User: The target is Photosystem II extrinsic protein V from Cyanophyceae.

Target sequence: LTEELRTFPINAQGDTAVLSLKEIKKGQQVFNAACAQCHALGVTRTNPDVNLSPEALALATPPRDNIAALVDYIKNPTTYDGFVEISELHPSLKSSDIFPKMRNISEDDLYNVAGYILLQPKVRGEQWG

Starting binder: GRESLFEVMDRYENRYPDDPDAFLAEMQRVVDERYETDPEIRRIIEHVGRDNVMSFFRIMYAAAVYERQGGSAENFAEYAYQ

Computed backbone of the complex, before any changes:
């Protein structure tokens, strides 16, 4: 994995950051433990109308195609149109009291899993999402 | 306050560890009751769809069974889908 592949938008303003190989590996571990049950290979098994492809993330409300936006989503998830908070039915930091697997998720873990999600279409292409 | 849907899920996972159909029937009944009595849950169901809410519980039950049998959460998706 080159540095270019590991470079991601961190916000909607076009700023970027590079994640290390270690951060990507930690992101993978978090994703597999807490997200992949529903999101393996970037689909949403519980709702096939949305997924984690770059196009789907960009068209979410608000757009979720950068690290800060993905981190925000995991802290307080919503429906795709942004209208309804869904932390009672989606793993999140807001609902960590009822989702034990989220209780040990650090801010670094959120950053790392967001990067892992954004990496996947770059390395898997159409097999992600 | 009132038990969350996930606390109910955990309780029925333990009560029906070998019976996914019984688990899902109980969760369906609770979801239907909460649709009538809990404005926040009703709003989510109306936005997401009842079948999608139920598919979430189906997947979580399968993951809980896998972990109860000694599986690691990190490995569930590979076990289940790959």
């Amino acid at each position: 994995l080159t540095e270019e592949l590991r470079t991601f938008p961190i916000n909607a303003q076009g700023d970027t950051a590079v994640l290390s190989l270690k951060e990507i590996k930690k992101g993978q571990q978090v994703f597999n433990a807490a997200c992949a049950q529903c999101h393996a290979l970037g689909v949403t098994r519980t709702n096939p109308d949305v997924n984690l492809s770059p196009e789907a993330l960009a068209l979410a409300t608000p757009p979720r195609d950068n690290i800060a936006a993905l981190v925000d989503y995991i802290k307080n998830p919503t429906t795709y149109d942004g209208f309804v908070e869904i932390s009672e039915l989606h793993p999140s930091l807001k609902s960590s009291d009822i989702f034990p697997k989220m209780r040990n998720i650090s801010e670094d873990d959120l950053y790392n899993v967001a990067g892992y999600i954004l990496l996947q279409p770059k390395v898997r292409g159409e097999q992600w999402g | 306050g009132r038990e969350s849907l996930f606390e109910v899920m955990d309780r029925y996972e333990n009560r029906y560890p070998d019976d996914p159909d019984a688990f899902l029937a109980e969760m369906q009944r609770v979801v239907d009751e909460r649709y009538e009595t809990d404005p926040e849950i009703r709003r989510i169901i109306e936005h997401v769809g009842r079948d999608n809410v139920m598919s979430f519980f189906r997947i979580m039950y399968a993951a809980a069974v896998y972990e109860r049998q000694g599986g690691s959460a990190e490995n569930f998706a590979e076990y289940a889908y790959q």

Model: All structures and outcomes here are computed predictions, with no binding measurements behind them.

User: Assume E74T is introduced into the binder. Is binding predicted to drop?

Model: Yes, it is predicted to drop sharply. E74, in the binder's fifth helix, rests against the target's helical N32 and A33. With threonine, the binder has no reliable placement. A short, beta-branched side chain may reach that surface poorly, and it is less suited to a helix.

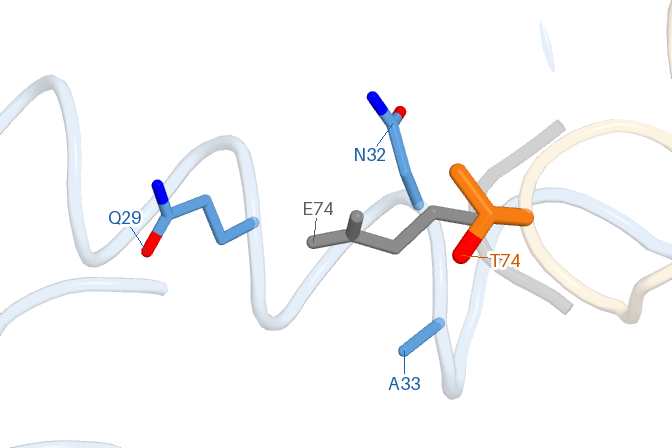
E74T near target Q29, N32 and A33, with the old side chain gray, the new one orange and target residues blue. These views use one predicted model apiece and draw its polar contacts as dashes; the text goes by what most predictions agree on, which may be fewer bonds.

User: What is the expected affinity change for I41P?

Model: A decrease is expected. I41, in the third helix, leans on target E88, whereas proline makes no consistent contact. Binder M60 picks up target F99, but binder S4, F6 and I44 lose target I98, L89 and I86, respectively. Proline lacks a backbone NH and may distort the helix.

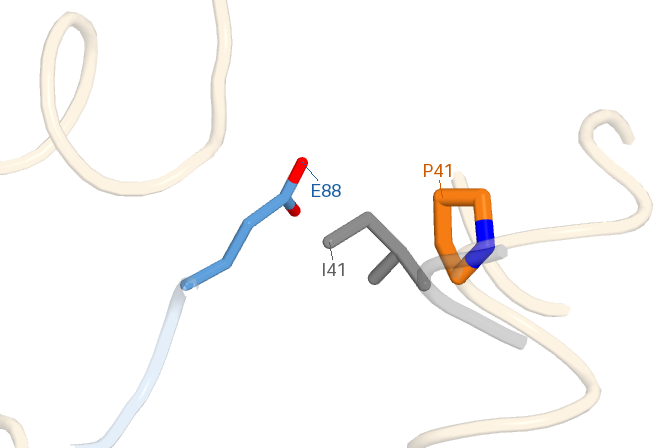
I41P beside target E88.

User: Rank E67R against the baseline, the best design so far. Which binds more strongly?

Model: The baseline, by a wide predicted margin. E67, in the fourth helix, forms a salt bridge with target K101. Arginine leaves the binding arrangement uncertain, plausibly because it turns attraction into repulsion between positive charges.

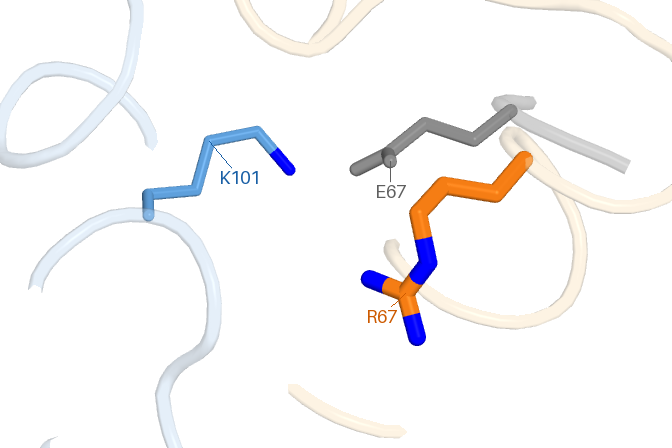
E67R beside target K101.

User: I'm thinking about I59T. Worth it?

Model: Probably not; binding is predicted to fall steeply. I59, in the fourth helix, nestles against target Q37, C38 and R45. The threonine candidate finds no convincing fit. It keeps the branching but is smaller and more polar, suggesting that this spot needs nonpolar bulk.

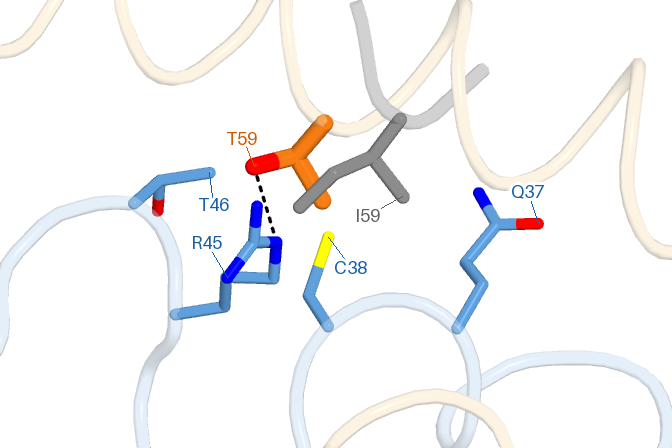
I59T among target Q37, C38, R45 and T46.

User: If we make A77Y, do we lose affinity?

Model: Yes, the predicted loss is large. A77, in the fifth helix, sits against target A36, and with tyrosine no dependable complex emerges. Facing alanines let helices approach closely, so there is probably no room for a ring.

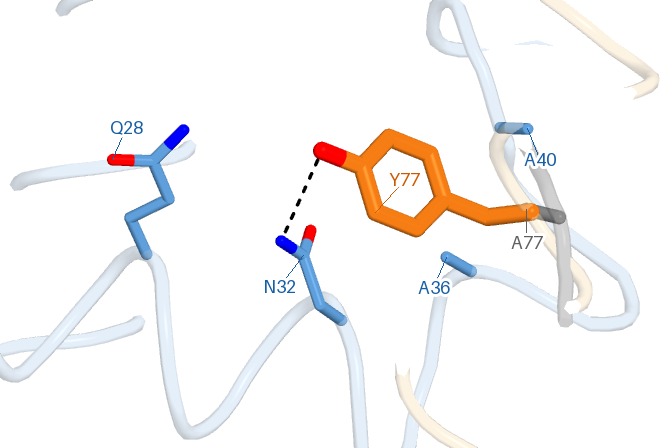
A77Y with target Q28, N32, A36 and A40.

User: Does R43F improve complementarity with the target?

Model: No, modelled binding worsens. R43, in the third helix, lies against target V84 and hydrogen-bonds to the backbone of target F83. Phenylalanine keeps the V84 contact but cannot donate that bond, which may explain the decline. Binder S4 also leaves target I98.

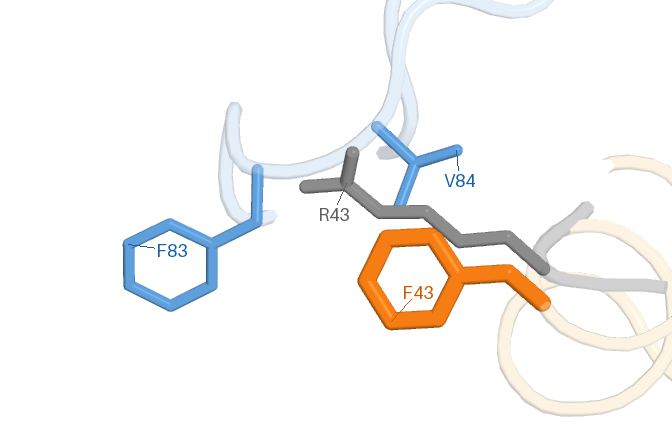
R43F beside target F83 and V84.

User: Suppose we introduce F57A. Is binding predicted to drop?

Model: Yes, a large drop is predicted. F57, in the fourth helix, helps cover L89 in a target loop, while alanine has no lasting contact. The binder's N-terminus also shifts: S4 trades target I98 for E88, and the L5 backbone hydrogen-bonds to E88. That apparently cannot replace the lost hydrophobic packing.

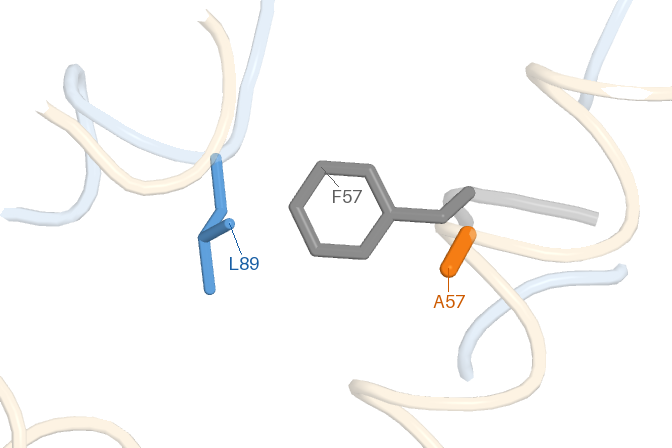
F57A beside target L89.

User: What affinity change is expected for E40D?

Model: None to speak of is expected, so the baseline stays. E40, in the third helix, only grazes target E88, and the shorter aspartate has no regular contact. Both are negative like E88, so little attraction seems to be at stake.

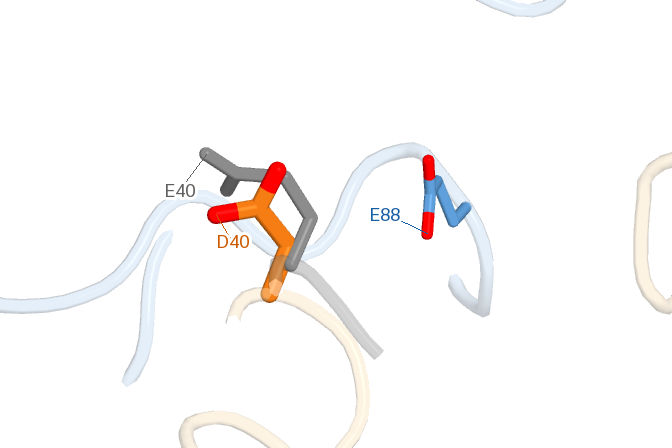
E40D near target E88.

User: Which binds more strongly, F56E or the baseline?

Model: The baseline is predicted to be far stronger. F56, in the fourth helix, packs against target loop residues T46 and F99. With glutamate, the binder has no trustworthy position. Losing the ring and putting a charge in a largely nonpolar patch are both likely to be costly.

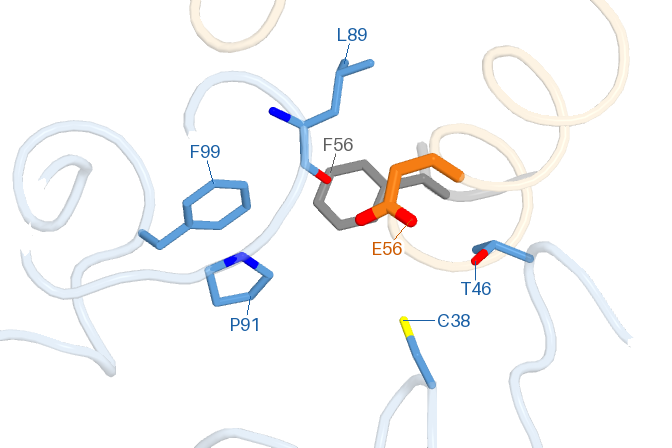
F56E among target C38, T46, L89, P91 and F99.

User: How about Y81F? Is it worthwhile?

Model: Probably not; much weaker binding is predicted. Y81, in the fifth helix, rests on target R45 and hydrogen-bonds to the backbone of target Q37. Phenylalanine retains the R45 contact but loses the bond, and binder S4 loses target I98. Since only the hydroxyl is removed, that group looks like an important anchor.

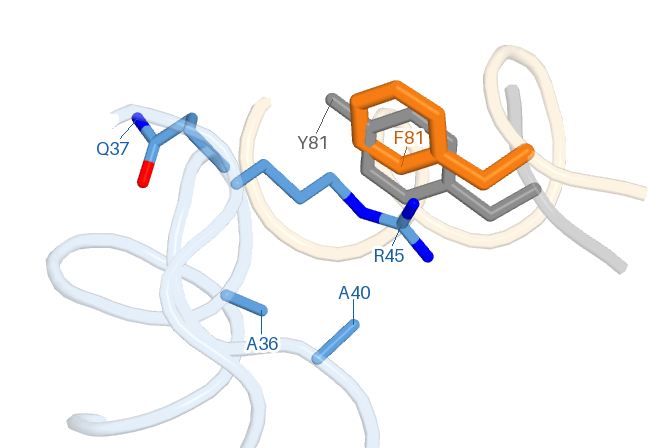
Y81F with target A36, Q37, A40 and R45.

User: Would F76W cost us affinity?

Model: Yes, computed affinity falls heavily. F76, in the fifth helix, lies against target Q37. Tryptophan yields no credible docking. It is still aromatic, so its larger double ring may simply overfill the space.

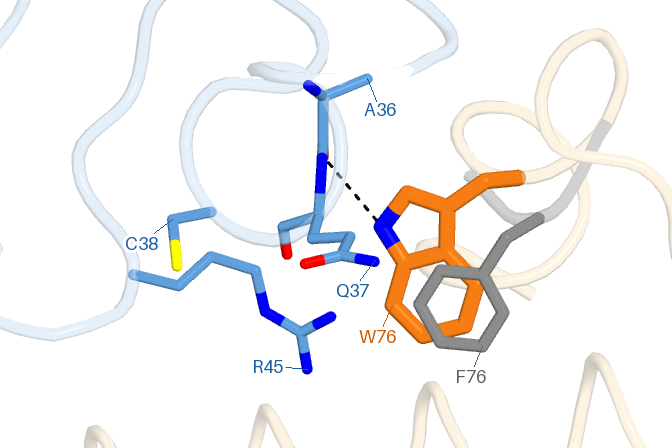
F76W with target A36, Q37, C38 and R45.

User: Does E74R make the interface more complementary?

Model: No, predicted binding is much worse. The contacts of E74 with target N32 and A33 give way to an unresolved arrangement. Arginine is long and helix-friendly, so shortness and branching cannot explain both this result and threonine's. Neither replacement keeps the negative charge, which might matter.

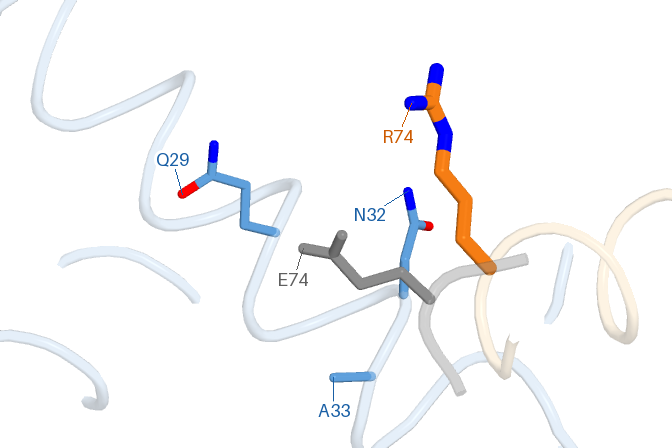
E74R near target Q29, N32 and A33.

User: Assume E74D instead. Is binding predicted to drop?

Model: Yes, again the predicted drop is large. Aspartate keeps the charge, yet this candidate has no reliable placement against target N32 and A33 either. Glutamate's particular combination of reach and charge may be needed, though its contacts don't settle why.

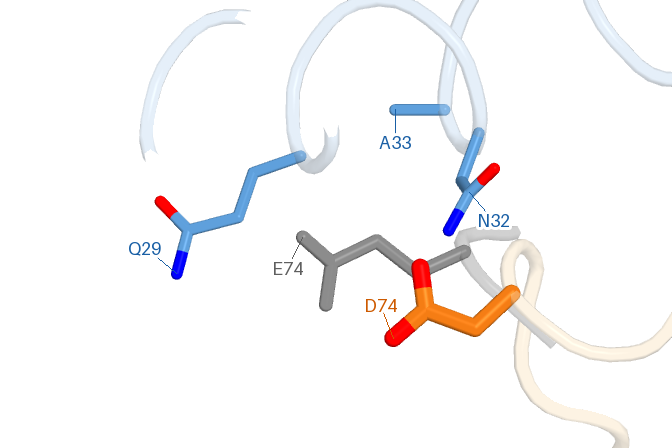
E74D near target Q29, N32 and A33.

User: What is the expected affinity change for F6L?

Model: An increase is expected, and this becomes the baseline. F6, in the first helix, touches target E88, L89, I98 and F99. Leucine gives up the acidic E88 and keeps the hydrophobic partners. Elsewhere, binder M60 gains target F99, while binder S4 loses I98 and I44 loses L89. A smaller, more flexible side chain may fit this patch more comfortably, although the contacts alone don't explain the gain.

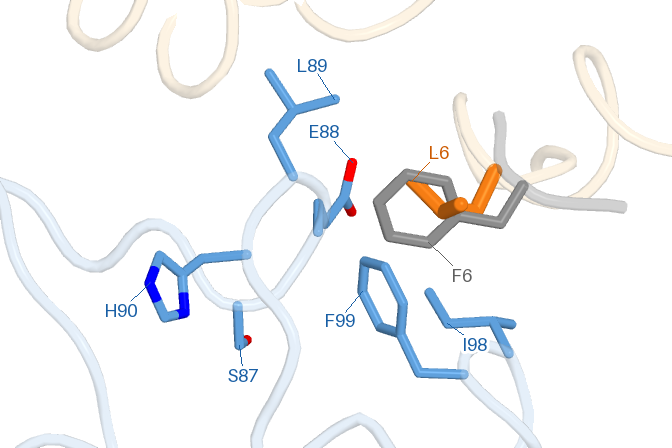
F6L with target S87, E88, L89, H90, I98 and F99.

User: Rank A63V against the baseline carrying F6L. Which binds more strongly?

Model: The candidate is predicted to be stronger, so A63V is kept too. A63, in the fourth helix, scarcely reaches target Q37, whereas valine packs against it, probably filling a small gap. Hydrogen bonds also appear from binder S55 to the target T46 backbone and from the binder A73 backbone to Q37, while binder M60 loses target F99.

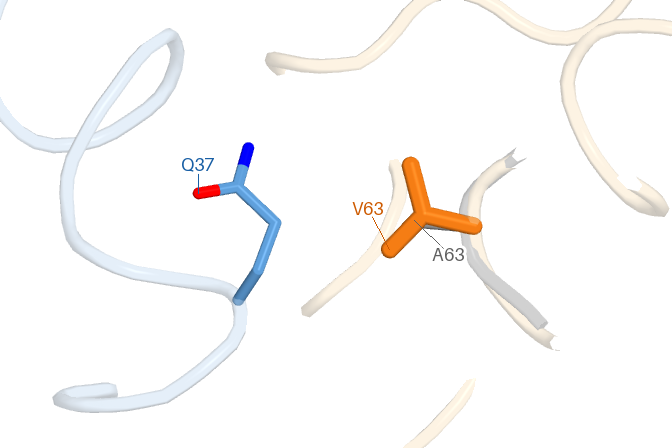
A63V beside target Q37.

User: I'm considering N52W on top of those. Worth it?

Model: Probably, yes. A gain in binding is predicted, and it joins the baseline. N52, in the fourth helix, touches target T46 and N47 and hydrogen-bonds to N47. Tryptophan instead hydrogen-bonds to T46 and packs on both T46 and L89. Binder S55 swaps its T46 hydrogen bond for packing, binder F56 loses T46, and binder I59 loses R45. The indole offers a donor and a broad nonpolar face spanning two target loops, which seems to outweigh those losses.

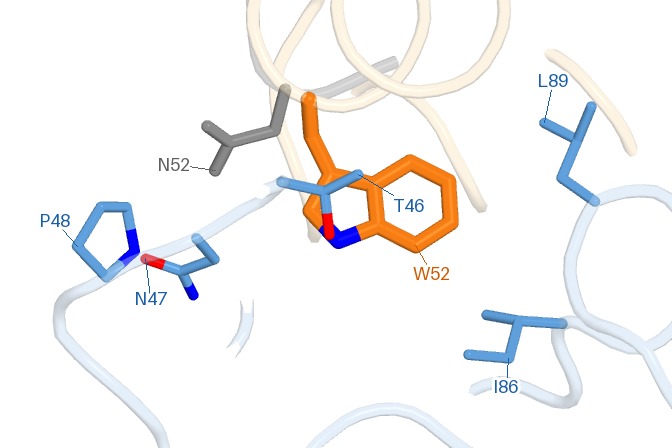
N52W with target T46, N47, P48, I86 and L89.

User: Which design is best overall?

Model: The one combining F6L, A63V and N52W. It is predicted to bind far better than the start, with a confidently modelled interface.

Final binder: GRESLLEVMDRYENRYPDDPDAFLAEMQRVVDERYETDPEIRRIIEHVGRDWVMSFFRIMYAVAVYERQGGSAENFAEYAYQ

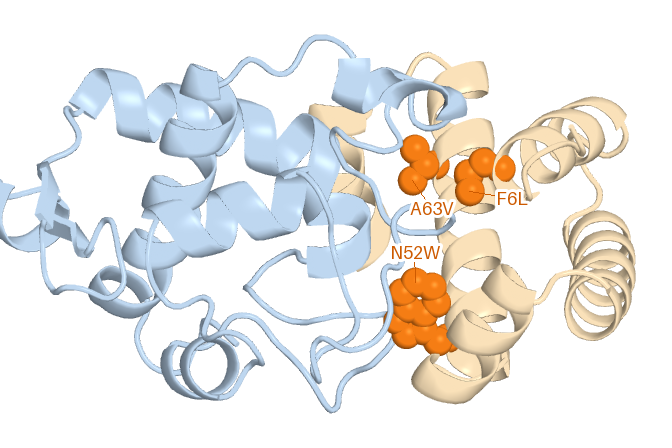
The final complex, with the target pale blue, the binder pale orange and side chains that differ from the start as orange spheres.

User: What does this target want from a binder?

Model: The predictions favor hydrophobic cover for target L89, I98 and F99: leucine at binder position 6, phenylalanines at 56 and 57, and tryptophan at 52, which also bonds to target T46. Around target Q37, they favor closely sized nonpolar side chains in binder I59, V63 and F76, with small A77 facing target A36.

The preferred polar anchors are binder R43 and Y81, bonding to the target backbone, and E67, paired with target K101. Binder position 74 favors glutamate over every replacement tried, while 40 tolerates either acid.

The predictions argue against removing those anchors, shrinking or adding polarity at 56, 57 or 59, enlarging 76 or 77, and placing proline at 41.